Biochemist: The target is a spider venom protein from Araneoidea: MGGSFNKEPPRDVKPAFDKYVELNGVNGLLPATRFKNWLTEAFILGQDTEVTPVDIENVLSSNNIDRNGMNFDDFKKCVKDLAKGKKKRETRMINSLVSAAEANCGCSTCKGHP

The starting design is an 88-residue minibinder: PSPRERYLRRLRRILERILRRLRREPGEISPAELEEYERIHRRALREADEIEEEAEDEEDEALNEAIRRANIALIRLRKALEAAAAAQ

The predicted pose of the binder on its target:
Amino acid sequence: MGGSFNKEPPRDVKPAFDKYVELNGVNGLLPATRFKNWLTEAFILGQDTEVTPVDIENVLSSNNIDRNGMNFDDFKKCVKDLAKGKKKRETRMINSLVSAAEANCGCSTCKGHP
Amino acid sequence: PSPRERYLRRLRRILERILRRLRREPGEISPAELEEYERIHRRALREADEIEEEAEDEEDEALNEAIRRANIALIRLRKALEAAAAAQ
Repeated sequence: MGGSFNKEPPRDVKPAFDKYVELNGVNGLLPATRFKNWLTEAFILGQDTEVTPVDIENVLSSNNIDRNGMNFDDFKKCVKDLAKGKKKRETRMINSLVSAAEANCGCSTCKGHP
Repeated sequence: PSPRERYLRRLRRILERILRRLRREPGEISPAELEEYERIHRRALREADEIEEEAEDEEDEALNEAIRRANIALIRLRKALEAAAAAQ
């Protein structure tokens, strides 16, 4: 629905995060490998993108993400830091991640409905 | 509908046609056809991204919906193309 932010409001990424933790998680955490794959699926990370694997590793390191993964607060901080560091809009990144989750499962539990 | 919205709807239709072919006839895809589909996907991705970037400060709900639907089609098609390439 319309919003006062500069375009549509940020979509809710929590249901998609929870689903990926359910499917791929260890001890309730999203693995860093799944996070990177999610960014790739959303076209945030790739061969022709401004975001690079080094950018991802820097964001994970600066947020103290180890091999066991991240909780939702960690995930939000990583996305926010990545957007800020690459001068990208956080809301666009979030919306892209929600769209990737919709594409993968096609169910309402993966949608980030505001 | 705006010209960008109409373009994205046409683009989505093309992408969905290719996706259906890849899913229904996986053994019928020649290497030349696969290469053509990959080119179509790359161009579509660039064009959809350009429209999304141009529109990022606009409050056009119909255009945003068209962008979202095109992006979903692009993501699904990439997965189907990767699977088809691996089967080659």

Where do they meet?

Structural biologist: All structures and outcomes here come from computation, not from measurement. Binder helices 2 and 3 surround target F43 with H41, L45, L74, I75 and R78. Helix 3 also lies along target S99 to N104, while binder D49, E52, E56 and D57 form salt bridges with target R89 or R92. Each candidate mutates the best design so far, the template.

Biochemist: What happens with E52W and R78I?

Structural biologist: Binder E52 pairs with target R92, and R78 rests on target F43 while hydrogen-bonding to the target's T40 backbone. Computed binding goes down sharply. No reliable pose emerges; losing either polar contact could be responsible.

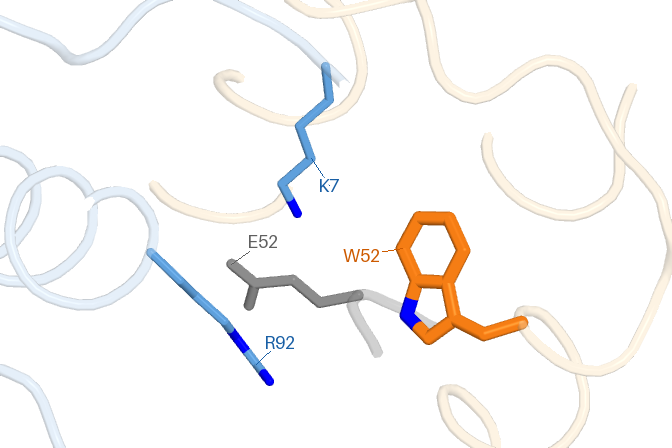
E52W is laid onto the template's pose near target K7 and R92, with the old side chain gray, the new one orange and target residues blue. Dashes in these pictures mark polar contacts in a single prediction; the discussion ignores those that don't recur across predictions.

Biochemist: And I75V?

Structural biologist: I75, in helix 3, touches target F43, S99, A100 and A103. The mutation is predicted to stabilize the complex greatly, and this becomes the template. Valine keeps those contacts except S99. It is one carbon smaller, which probably suits a tight hydrophobic space.

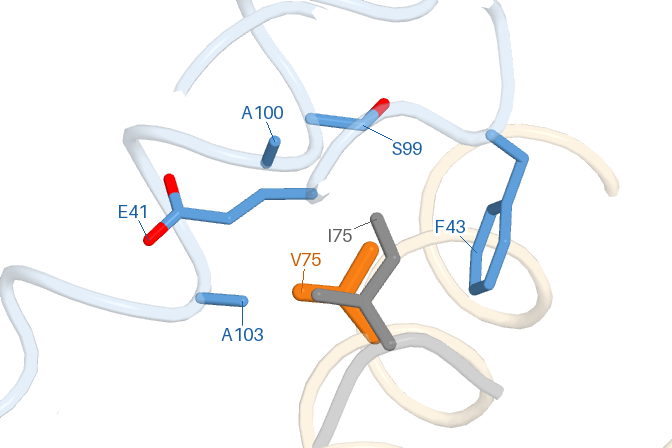
I75V is shown with target F43, S99, A100 and A103.

Biochemist: What about I40E with V75Y?

Structural biologist: I40, in helix 2, has no lasting target contact, whereas V75 occupies that space beside target F43. The candidate ranks far lower and cannot be placed with confidence. Tyrosine may be too bulky, though the new charge at 40 could also contribute.

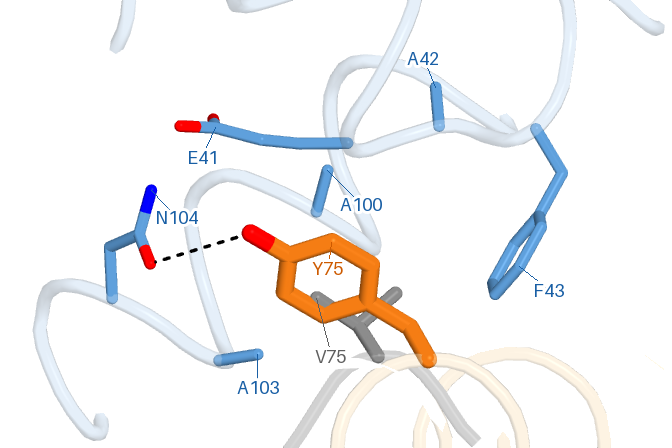
V75Y is shown with target F43, A100, A103 and N104.

Biochemist: How does L74F fare?

Structural biologist: L74, in helix 3, leans against target F43. The candidate is inferior by the score. Phenylalanine still reaches F43, but the binder shifts, perhaps to accommodate the ring. Binder R46 gains a hydrogen bond to the target's D48 backbone, but binder E56 loses target R89 and R92, and the negatively charged E50 residues of both chains come close.

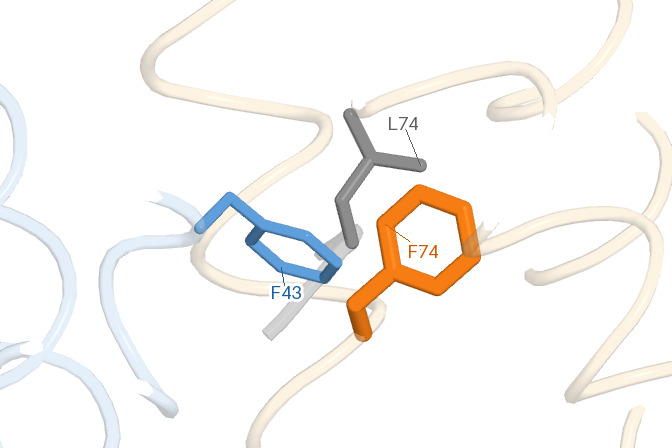
L74F is shown beside target F43.

Biochemist: Suppose I72L is combined with R78L?

Structural biologist: In helix 3, I72 covers target S99, E102 and A103, and R78 lies against target F43. The pair is predicted to destabilize the complex severely, leaving no dependable pose. Isoleucine's branching or arginine's long, charged side chain may matter, but their effects cannot be separated.

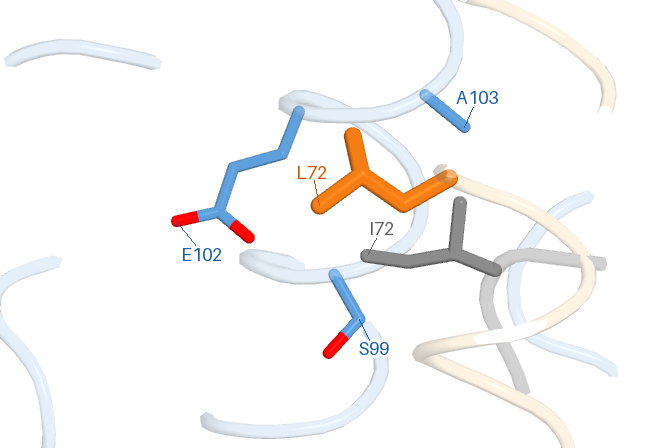
I72L is shown with target S99, E102 and A103.

Biochemist: What do E59N and N71K do?

Structural biologist: Binder loop residue E59 touches target K7, and N71 in helix 3 grazes target S99. Computed binding goes up, and both mutations enter the template. N59 only brushes target N6 and E8, as K71 does target S96 and S99. Such faint contacts don't explain the gain.

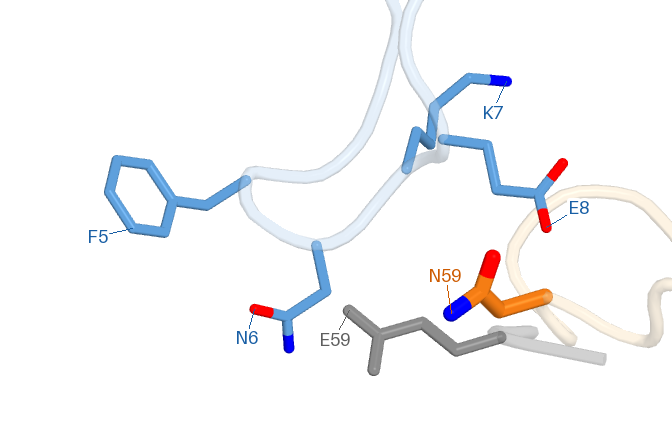
E59N is shown with target F5, N6, K7 and E8.

Biochemist: And E56A with E61P?

Structural biologist: E56, in helix 2, contacts target R92 and forms a salt bridge with target R89; E61 has no steady partner on the target. This pair is predicted to be helpful and is carried forward. A56 still touches R89, binder E53 takes over the salt bridge, and binder K71 gains a hydrogen bond to target S96. The rearranged charges may fit better, or proline may steady the start of helix 3.

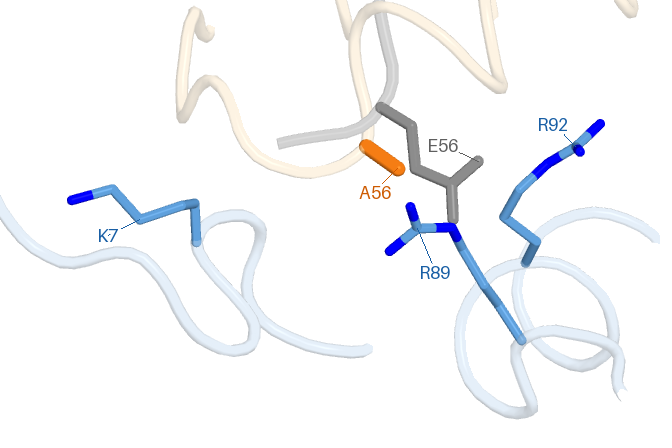
E56A is shown with target K7, R89 and R92.

Biochemist: What comes of L74W?

Structural biologist: It replaces the leucine against target F43, and the candidate ranks far lower. No trustworthy pose is found. Together with the phenylalanine result, this suggests that position 74 has little room for an aromatic ring.

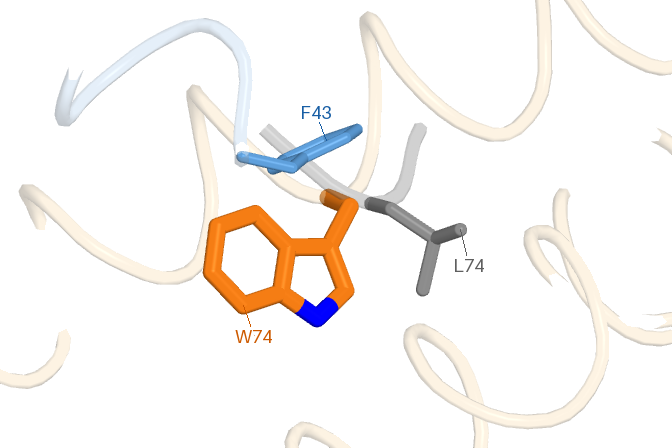
L74W is shown beside target F43.

Biochemist: How about R42M and N59E?

Structural biologist: R42, in helix 2, just reaches target D48, and N59 now rests on target K7. Computed binding drops steeply. M42 makes no persistent contact, E59 still touches K7, and binder E53 loses its salt bridge to target R89. That loss may matter, but neither mutation is isolated as its cause.

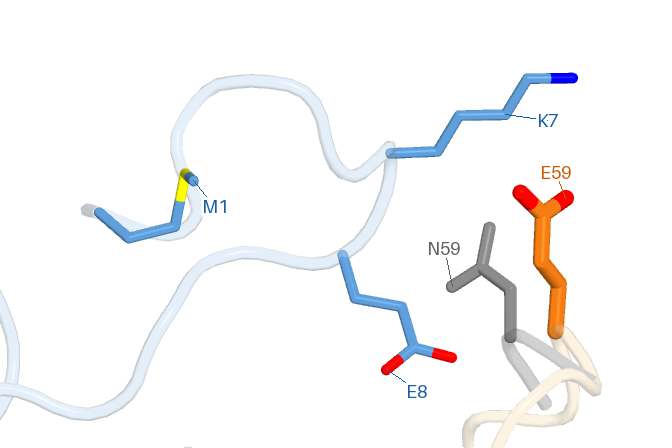
N59E is shown with target M1, K7 and E8.

Biochemist: And two tryptophans, E53W and E58W?

Structural biologist: E53 pairs with target R89 and R92, while E58 in the loop skims target K7. The combination is predicted to be very harmful. W53 has no stable contact, W58 lies on target G3, S4 and F5, and binder N59 gains a backbone hydrogen bond with target N6. These additions apparently cannot make up for the salt bridges.

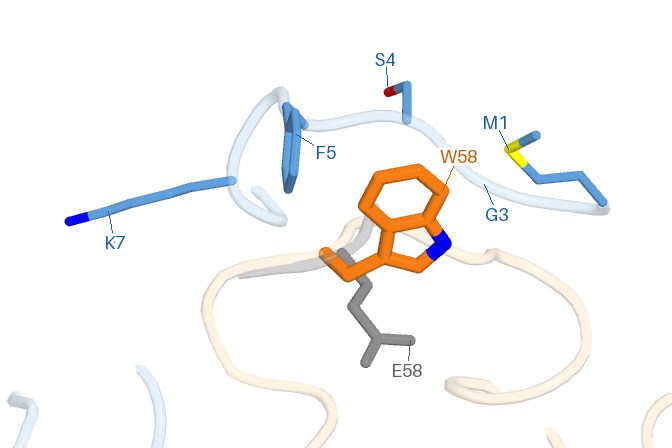
E58W is shown with target G3, S4, F5 and K7.

Biochemist: What does reversing a charge with K71D do?

Structural biologist: K71 hydrogen-bonds to target S96 but sits near the similarly charged target R92. The mutation is predicted to be harmless, with no gain, so the template stays. D71 grazes target S99, binder A56 picks up target R92, and binder I72 loses S99. Relief from repulsion may offset the lost hydrogen bond.

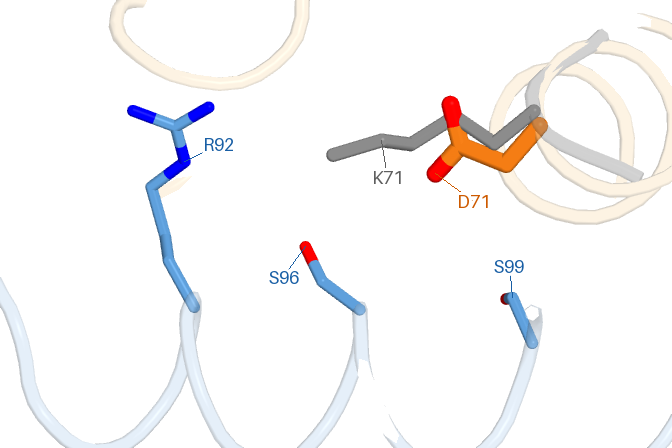
K71D is shown with target R92, S96 and S99.

Biochemist: And I72S?

Structural biologist: I72 spans target S99, E102 and A103. With serine, the candidate is far inferior by the score, and its placement is uncertain. This mutation stands alone, so position 72 itself matters, probably because a small polar group cannot supply isoleucine's hydrophobic packing.

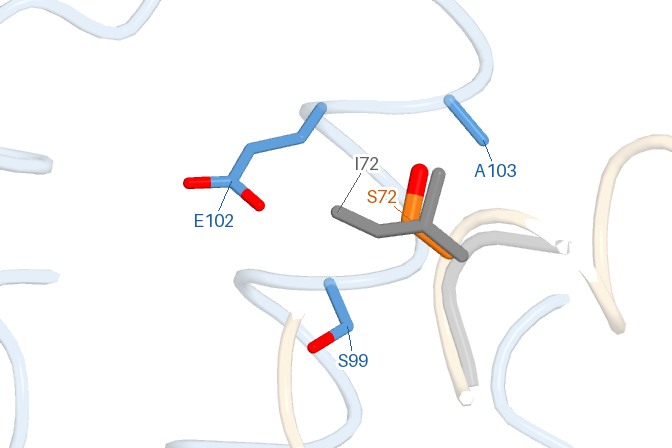
I72S is shown with target S99, E102 and A103.

Biochemist: Where does R76A rank?

Structural biologist: R76, in helix 3, lies over target A103 and hydrogen-bonds to its backbone. The candidate ranks lower. Alanine hardly reaches A103 and cannot make that bond, which likely costs more than binder N59 gains from a new hydrogen bond to the target's F5 backbone.

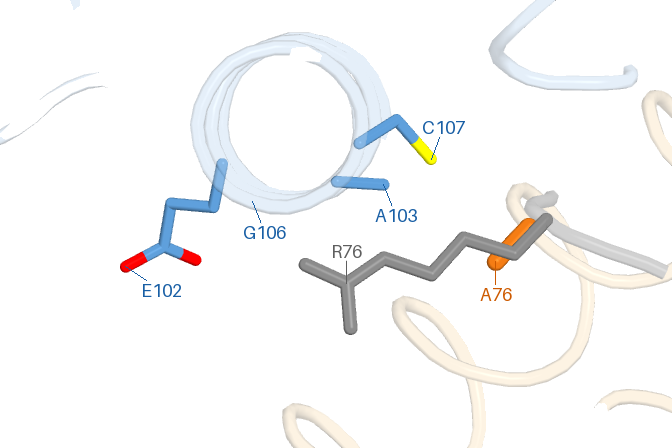
R76A is shown with target E102, A103, G106 and C107.

Biochemist: What if N59E comes with K71Q?

Structural biologist: N59 touches target K7, and K71 bonds to target S96. Computed binding is essentially unchanged, and neither mutation is kept. E59 stays on K7, while Q71 contacts target S99 and hydrogen-bonds to it. Glutamate at 59 is tolerated here, so the earlier drop may reflect R42M or that particular combination.

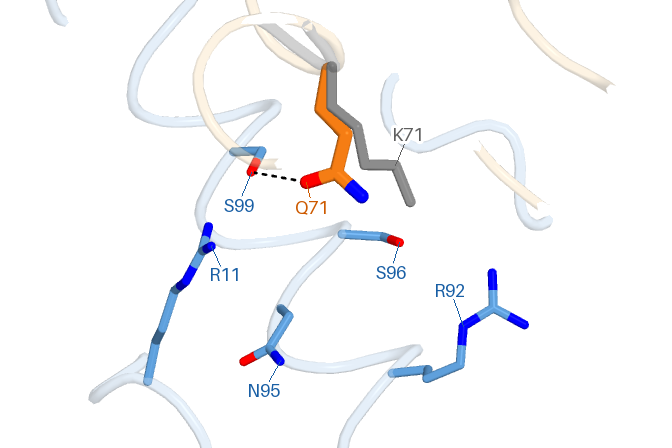
K71Q is shown with target R92, S96 and S99.

Biochemist: And the shorter side chains of L45V and E58D?

Structural biologist: L45, in helix 2, presses on target F43, and E58 lightly touches target K7. The pair is predicted to destabilize the complex strongly. V45 still meets F43, but D58 has no steady contact, binder R78 leaves F43, and binder E53 loses target R89. Shortening either residue might disturb how the binder sits across both patches.

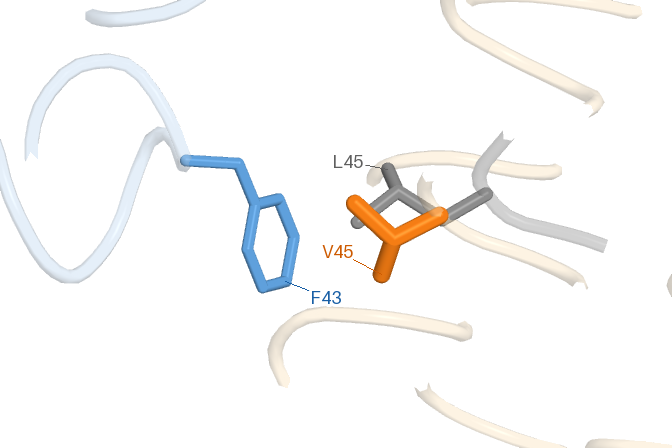
L45V is shown beside target F43.

Biochemist: What about N64R with K71N?

Structural biologist: N64, in helix 3, brushes target E8, and K71 has its bond to target S96. The candidate ranks about level with the template, which is retained. R64 scarcely reaches E8, and N71 only skims target S99, suggesting that both positions are peripheral.

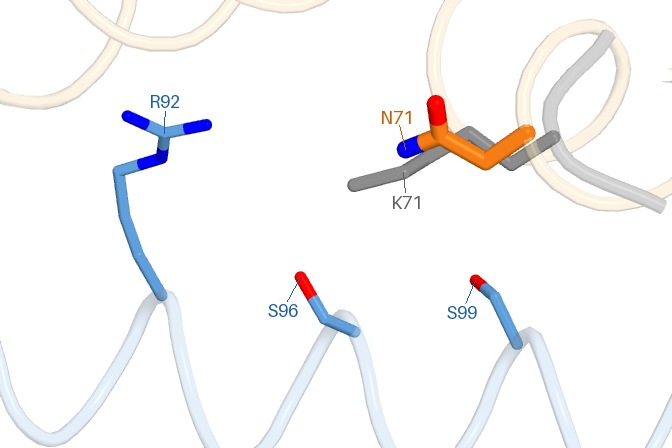
K71N is shown with target R92, S96 and S99.

Biochemist: Which design is best overall?

Structural biologist: The template carrying E56A, E59N, E61P, N71K and I75V. It ranks far above the start, and its interface is confidently predicted: PSPRERYLRRLRRILERILRRLRREPGEISPAELEEYERIHRRALREADEIEEEAADENDPALNEAIRRAKIALVRLRKALEAAAAAQ

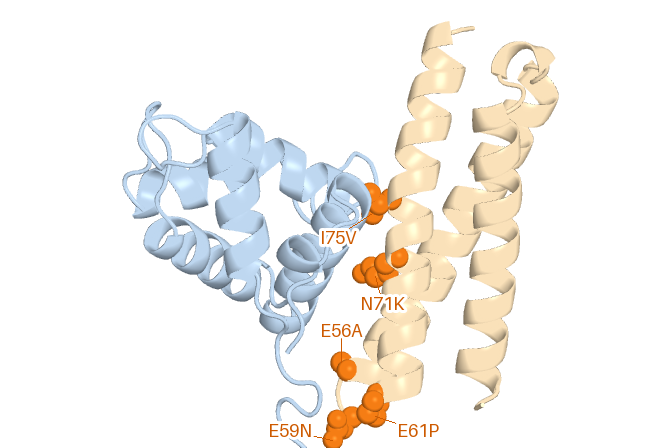
The final complex is shown with the target pale blue, the binder pale orange and side chains that differ from the start as orange spheres.

Biochemist: So what does this target want from a binder?

Structural biologist: The predictions favor a close fit around target F43, supplied by binder H41, L45, L74, V75 and R78. Valine is preferred to isoleucine at 75, and leucine to phenylalanine or tryptophan at 74. Along the neighboring target helix, they favor hydrophobic isoleucine at binder 72 and arginine at 76 to reach the target's A103 backbone, with binder K79 bonding to target N104.

They also favor acidic residues facing target R89 and R92, here binder D49, E52, E53 and D57. Every candidate that loses the E53 bridge to R89 ranks far lower, although each carries two mutations. Binder 71 is more permissive and accepts several polar side chains.

The predictions argue against aromatic rings at binder 74, serine at 72 and alanine at 76. With less certainty, because the mutations come in pairs, they also disfavor tyrosine at 75, shortening L45, putting aliphatic residues in place of R78, and trading the salt-bridging glutamates for tryptophan.